Interviewer: The starting design is an 87-residue minibinder against aryl-sulfate sulfotransferase from Tardiphaga.

The target is: MPNLRKPTKPRKQTFSRTDRTSTSVSLEDAFWEALTEIASEAGMSRLALIRRIDCDRVHFNLTSAIRVSVVEHFIAKYRSATGANGRTPS

The binder is: SEEEEEVREKVDSSLERALRYAKILIQRADEEDEDDPYAYDKEQLINELAQAFFQILRNADDLEKLAEIAEEISEIVEEAEEILEEQ

Co-folded model of the target and the binder:
Amino acid sequence: MPNLRKPTKPRKQTFSRTDRTSTSVSLEDAFWEALTEIASEAGMSRLALIRRIDCDRVHFNLTSAIRVSVVEHFIAKYRSATGANGRTPS
Amino acid sequence: SEEEEEVREKVDSSLERALRYAKILIQRADEEDEDDPYAYDKEQLINELAQAFFQILRNADDLEKLAEIAEEISEIVEEAEEILEEQ
């Protein structure tokens, strides 16, 4: 069983926005791997996915928006893969 | 089987809690970055929750591992609750 409690060091990646400003994102390897997987499933590059998240975000900074998107993606994927019904009490 | 259904219900409940707390932690970290004494702890808890999501997907057919992951999520959420209560 992989150790979920093992400390990890975030890695920083810098990229250009369409207006030529630079931005950087610091994420642990697990998040970078998740972005690669999500992008592959969507048929786009990881950079294109990050730019899409950046464009669509409203209330979070970019790093936070990426993390929320990854979390929400994997919840949806779990429900699809297992056939689990998402029951929410009102 | 009934045992299988119980484990899957526990896992689904744990994921729902994990998602809720991950969003709270991310939002708090976004709001309090400059003088937050818990910034590192929040970042670590967020990453642990992400790892838990990945492990659930990779072990979707392994009920014993899913139950273990759900218990670890509970521990991570308890730590998140303690930190959030102190702020």

How does it sit?

Designer: Its first two helices lie against a helical face of the target that includes Phe31, Val68, Val71, Phe74, Ile75 and Tyr78. Its second and third helices meet the target's N-terminal loop. All structures and binding effects here come from computation, not experiment.

Interviewer: The template, our best design so far, is the basis for each step. What does replacing the binder's Phe54 with Arg do?

Designer: Phe54 to Arg is predicted to strengthen binding greatly, and becomes the template. On helix 2, the phenyl ring rested against the target's Ala30, Ala34 and Phe74. Arginine still meets Phe74 and adds salt bridges to the target's Glu33 and Glu37. Its long stem and positive tip seem to suit a hydrophobic patch with an acidic rim.

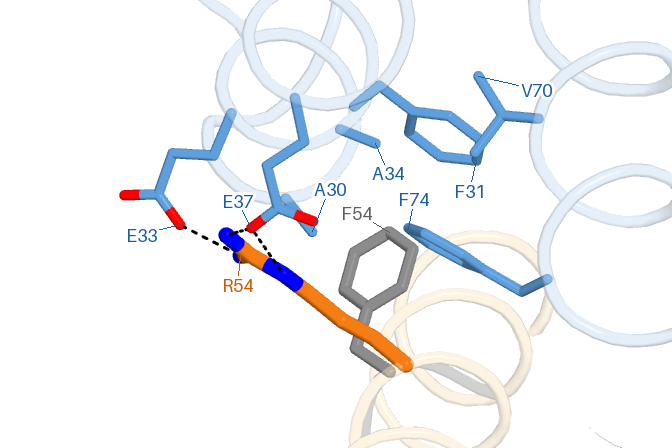
Phe54 to Arg near target Glu33, Glu37 and Phe74, with the old side chain gray, the new one orange and target residues blue. Throughout, dashed lines are the polar contacts of just the one model drawn; the discussion ignores those that don't recur across predictions.

Interviewer: What about Ile26 to Val with Asn47 to Val?

Designer: The pair scores level with the template, which stays. On helix 1, Val26 keeps isoleucine's contacts with target Ser64, Arg67 and Val68 and adds Phe60. On helix 2, Val47 trades a hydrogen bond to target Thr8 for contact with Phe31. The replacements could both be neutral, or could cancel.

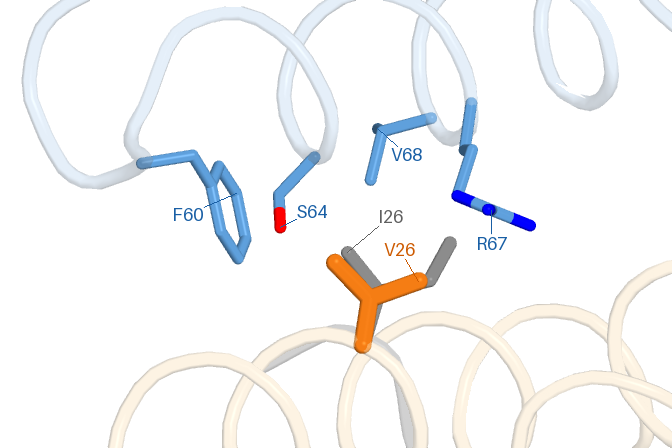
Ile26 to Val beside target Phe60, Ser64, Arg67 and Val68.

Interviewer: And Ile26 to Leu?

Designer: It scores far below the template. Leucine keeps target Arg67 but leaves Ser64 and Val68 for Val71. Since leucine and isoleucine are equal in size, this site probably cares about where the side chain branches.

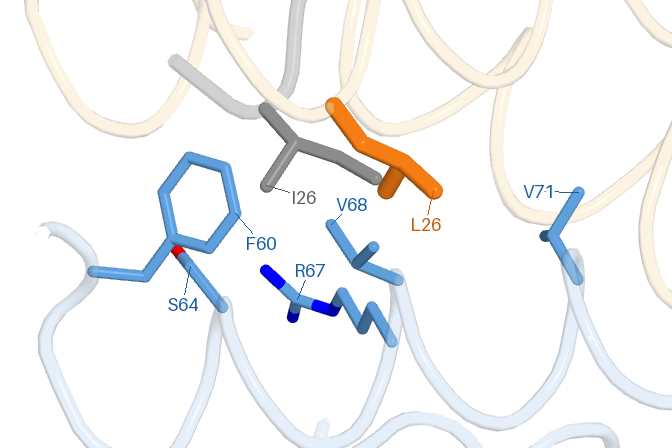
Ile26 to Leu among target Ser64, Arg67, Val68 and Val71.

Interviewer: How do Gln44 to Phe, Ala52 to Ser and Glu75 to Asp fare?

Designer: Together they underperform badly in silico. Gln44 hydrogen-bonded to the backbone of target Lys6 and touched Pro7, whereas phenylalanine lies against Arg5. Ser52 loses alanine's contact with target Leu4, and Asp75 loses a faint one with Arg5. A looser hold on the target's N-terminal loop may be the cause, though no replacement is isolated.

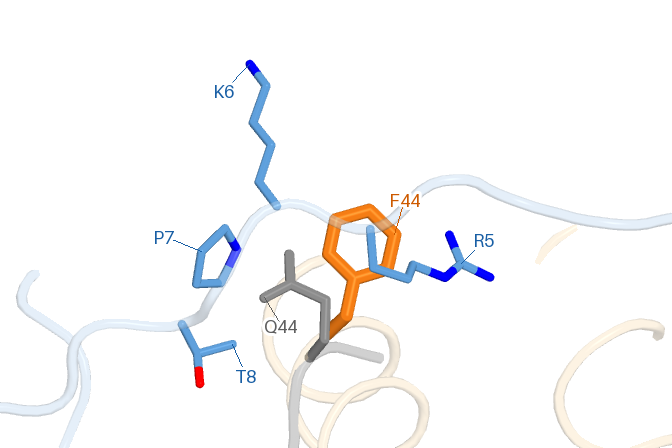
Gln44 to Phe beside target Arg5, Lys6 and Pro7.

Interviewer: What happens with Glu16 to Pro, Leu19 to Pro and Leu66 to Glu?

Designer: They are predicted to weaken binding severely, and the binder can no longer be placed reliably. Leu19 covered target Val71 and Ile75, Leu66 met Tyr78, and Glu16 grazed Arg79. Prolines probably disrupt helix 1, while glutamate puts charge at a hydrophobic contact.

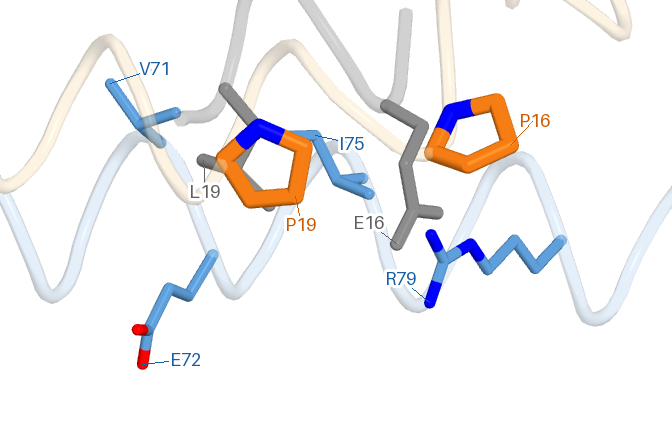
Leu19 to Pro and Glu16 to Pro, with target Val71, Ile75 and Arg79.

Interviewer: And Ala50 to Gly with Glu72 to Ala?

Designer: That design is far inferior by the score. Ala50 sat against target Phe31, and Glu72, on helix 3, against Leu4; the smaller residues only brush them. Glycine also tends to destabilize helices, so both packing and rigidity may suffer.

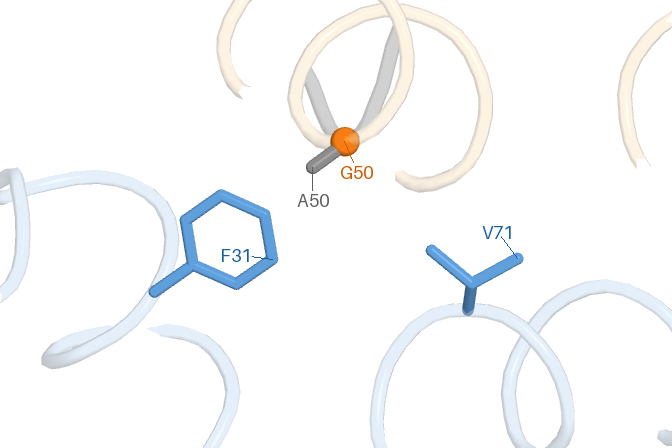
Ala50 to Gly near target Phe31 and Val71.

Interviewer: What does Ala52 to Phe do?

Designer: It scores far below the template. The ring keeps target Leu4 and reaches Arg5, but the binder's Phe53 loses target Phe74 and its Gln55 loses Pro2. I infer that the bulk displaces neighbors on helix 2.

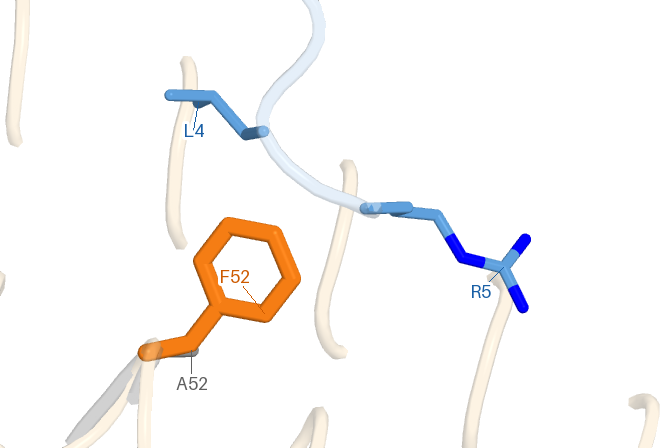
Ala52 to Phe beside target Leu4 and Arg5.

Interviewer: What about Asn47 to Val on its own?

Designer: It outperforms the template in silico and is carried forward. Valine gives up the hydrogen bond to target Thr8, stays against Glu28 and gains Phe31, whose ring plausibly prefers a nonpolar neighbor. This suggests that Ile26 to Val offset the benefit earlier.

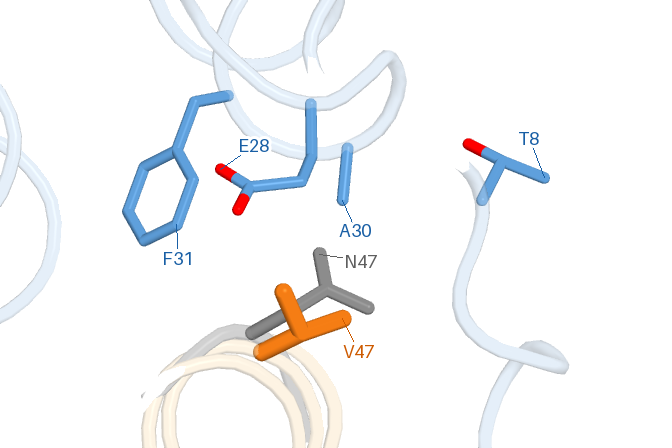
Asn47 to Val near target Thr8, Glu28 and Phe31.

Interviewer: Next, Leu15 to Gln with Ile69 to Leu?

Designer: Predicted binding is about unchanged, so the template stays. On helix 1, Gln15 keeps target Ile75 but loses Tyr78, apparently at little cost. Neither side chain at binder position 69 has a lasting target contact here.

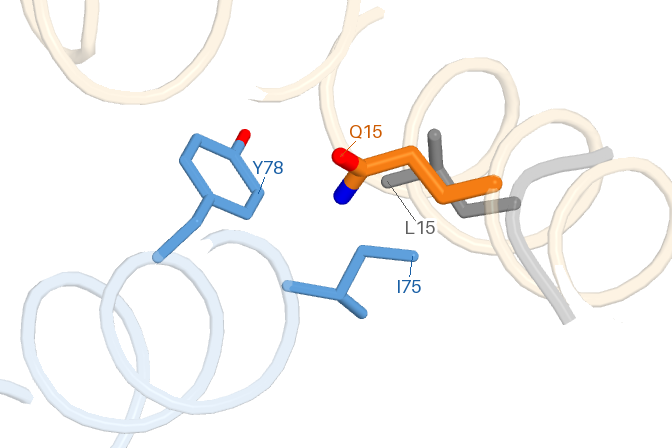
Leu15 to Gln beside target Ile75 and Tyr78.

Interviewer: And Arg8 to Asn, Leu19 to Val and Leu57 to Ile?

Designer: This step scores below the template. Asn8 loses arginine's hydrogen bond to target Tyr78, Val19 keeps Ile75 but loses Val71, and Ile57 shifts from Tyr78 toward Phe74. The binder's Ala60 and Leu66 also leave that tyrosine, so uncovering it may contribute.

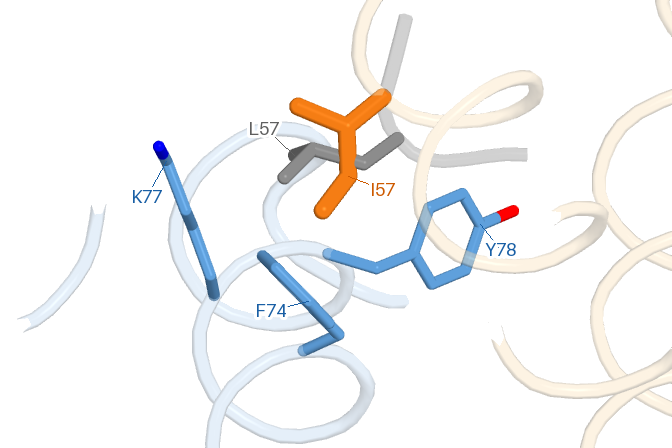
Leu57 to Ile near target Phe74, Lys77 and Tyr78.

Interviewer: How about Gln51 to Phe with Arg54 to Asn?

Designer: The pair is predicted to weaken binding sharply. Phe51 keeps target Ala30 and adds Pro2 and Leu4, while Asn54 keeps Phe74 but loses the salt bridges to Glu33 and Glu37. Given arginine's earlier effect alone, losing its charge is a likely cause.

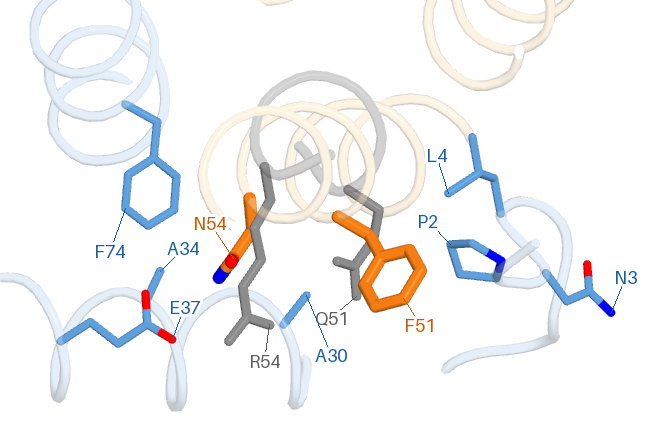
Arg54 to Asn and Gln51 to Phe, with target Pro2, Leu4, Glu37 and Phe74.

Interviewer: What comes of Lys23 to Arg, Glu48 to Leu and Leu57 to Ala?

Designer: The result is superior by the score, and all three enter the template. Arg23 preserves the salt bridge to target Glu72. Leu48 meets target Pro7 where glutamate met Leu4, and Ala57 keeps Lys77 while exchanging Tyr78 for Phe74. The binder's Gln51 also gains a hydrogen bond to the backbone of target Arg5. The loop may sit better, but the credit cannot be divided.

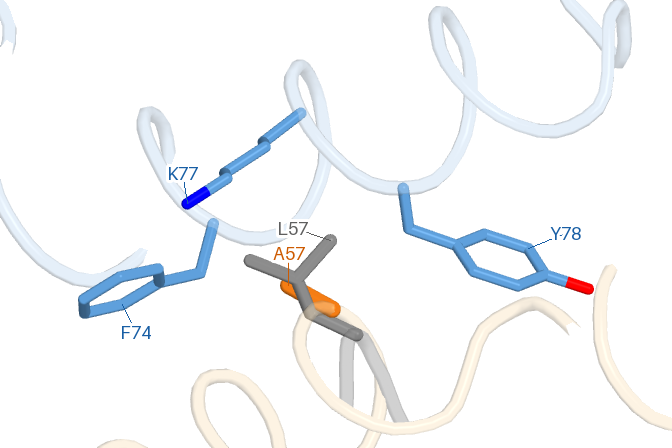
Leu57 to Ala near target Phe74, Lys77 and Tyr78.

Interviewer: And Arg28 to Gln?

Designer: It scores about the same and is not kept. Neither residue at this helix 1 position holds onto the target, and a new hydrogen bond from binder Glu32 to target Asn61 brings no evident benefit.

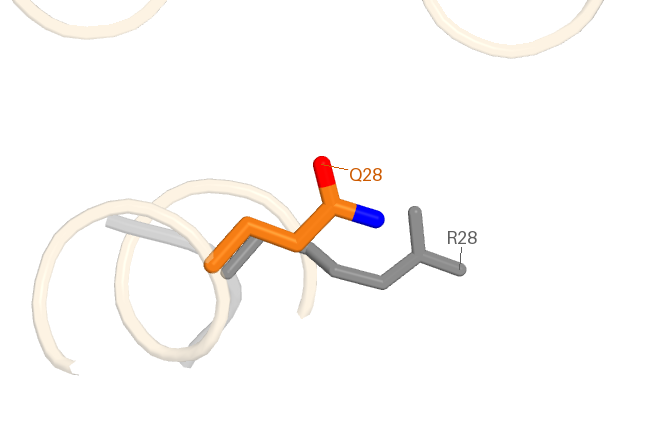
Arg28 to Gln, with no target residue close enough to draw.

Interviewer: What about Glu5 to Asp?

Designer: It matches the template in silico, so glutamate stays. Glu5 had no stable partner on the target, and aspartate merely grazes target Arg87. This end of helix 1 looks peripheral.

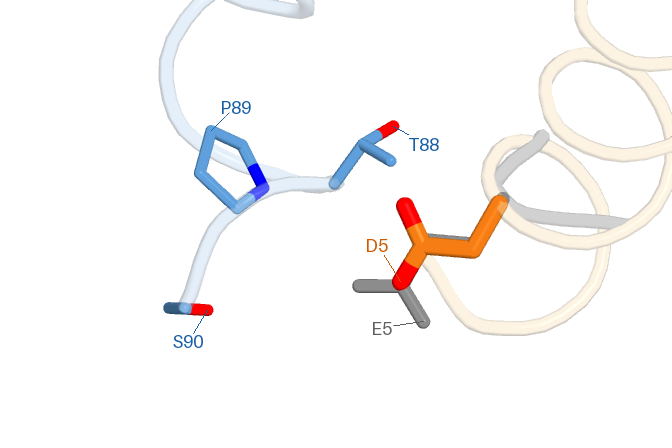
Glu5 to Asp near target Thr88, Pro89 and Ser90.

Interviewer: And Asp12 to Ser?

Designer: The two designs are equivalent by the score, and the template stands. Serine drops aspartate's glancing contacts with target Tyr78 and Ala84, which presumably contributed little.

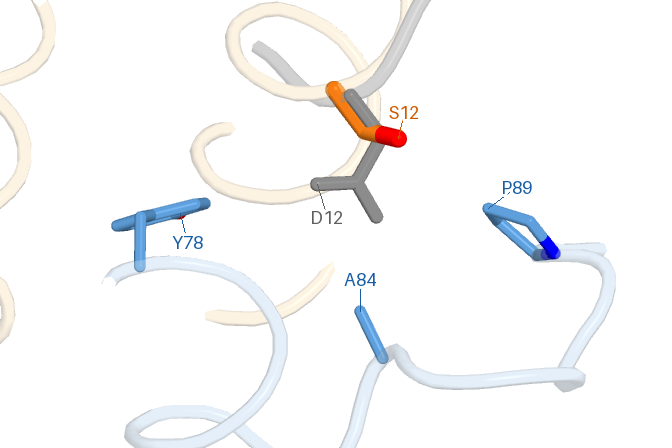
Asp12 to Ser near target Tyr78 and Ala84.

Interviewer: What does Glu16 to Lys do?

Designer: Predicted binding hardly moves, and the replacement is left out. Reversing the charge turns a salt bridge with target Arg79 into a faint touch. The contacts don't explain why that costs so little.

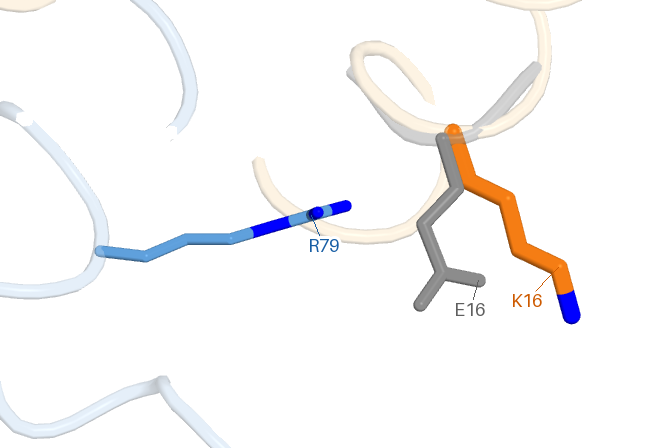
Glu16 to Lys beside target Arg79.

Interviewer: How do Ile26 to Asn and Gln51 to Val fare?

Designer: They underperform by a wide margin in silico. Polar Asn26 keeps target Ser64 and Arg67 but loses hydrophobic Val68. Val51 retains only target Leu4, giving up Ala30 and Arg5, including the backbone hydrogen bond that its side chain cannot make. Either loss could matter.

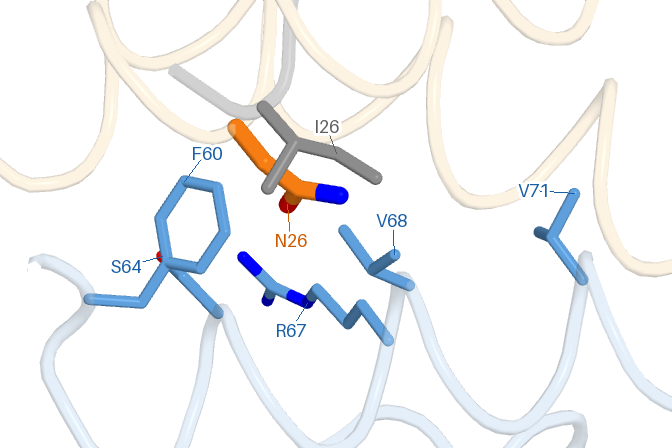
Ile26 to Asn among target Ser64, Arg67 and Val68.

Interviewer: And Glu43 to Asn with Glu72 to Ile?

Designer: This pair scores above the template and is carried forward. On helix 2, Glu43 sat near the target's similarly charged Glu28, whereas neutral asparagine hydrogen-bonds to target Arg67. Ile72 loses target Pro2 but gives Leu4 a hydrophobic partner. Less repulsion, better packing or both could be responsible.

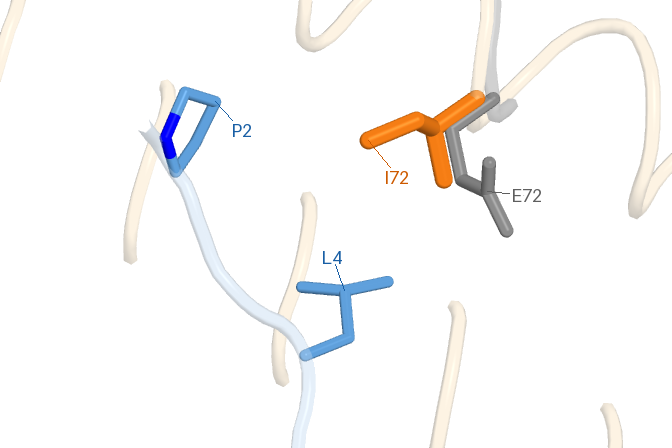
Glu72 to Ile beside target Pro2 and Leu4.

Interviewer: What about Gln51 to Trp with Ala57 to Phe?

Designer: They are predicted to weaken binding greatly. Trp51 touches target Pro2 instead of Arg5 and Ala30, losing the backbone hydrogen bond. Phe57 adds target Tyr78 to Phe74 and Lys77, yet the binder's Asn43, Leu48 and Ala52 lose contacts. The large rings may shift helix 2.

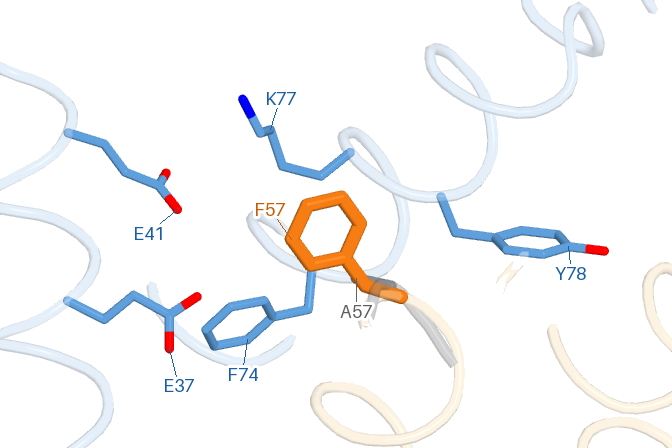
Ala57 to Phe near target Phe74, Lys77 and Tyr78.

Interviewer: Which design is best overall?

Designer: The one carrying Lys23 to Arg, Glu43 to Asn, Asn47 to Val, Glu48 to Leu, Phe54 to Arg, Leu57 to Ala and Glu72 to Ile. It scores far above the start, and its interface is predicted with confidence.

Its sequence is: SEEEEEVREKVDSSLERALRYARILIQRADEEDEDDPYAYDKNQLIVLLAQAFRQIARNADDLEKLAEIAEIISEIVEEAEEILEEQ

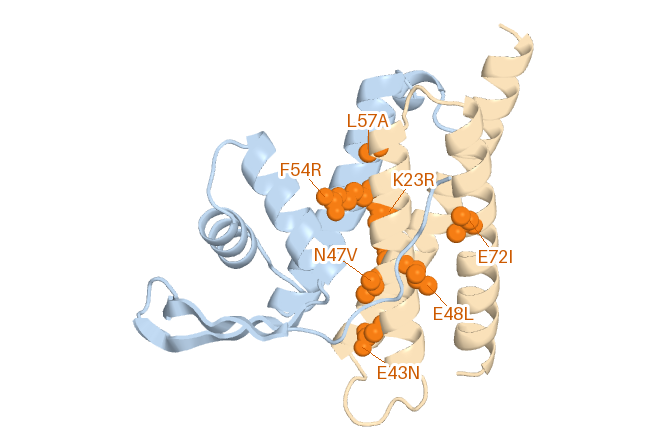
The final complex, with the target pale blue, the binder pale orange and side chains that differ from the start as orange spheres.

Interviewer: So what does this target want from a binder?

Designer: The predictions most clearly favor arginine at 54, pairing with target Glu33 and Glu37, and valine at 47, against target Phe31. They also favor isoleucine at 26, against target Ser64, Arg67 and Val68, and a small alanine at 52 beside Leu4.

With less certainty, since the replacements came in groups, they favor a binder with Ala50 and Ala57, Arg23 facing target Glu72, and neutral Asn43 near target Arg67. Along the target's N-terminal loop, they prefer the binder's Gln51 for a backbone hydrogen bond and its Leu48 and Ile72 for hydrophobic contact.

They argue against prolines in helix 1, glycine at 50, leucine or asparagine at 26, large rings at 51 or 52, and losing the positive charge at 54.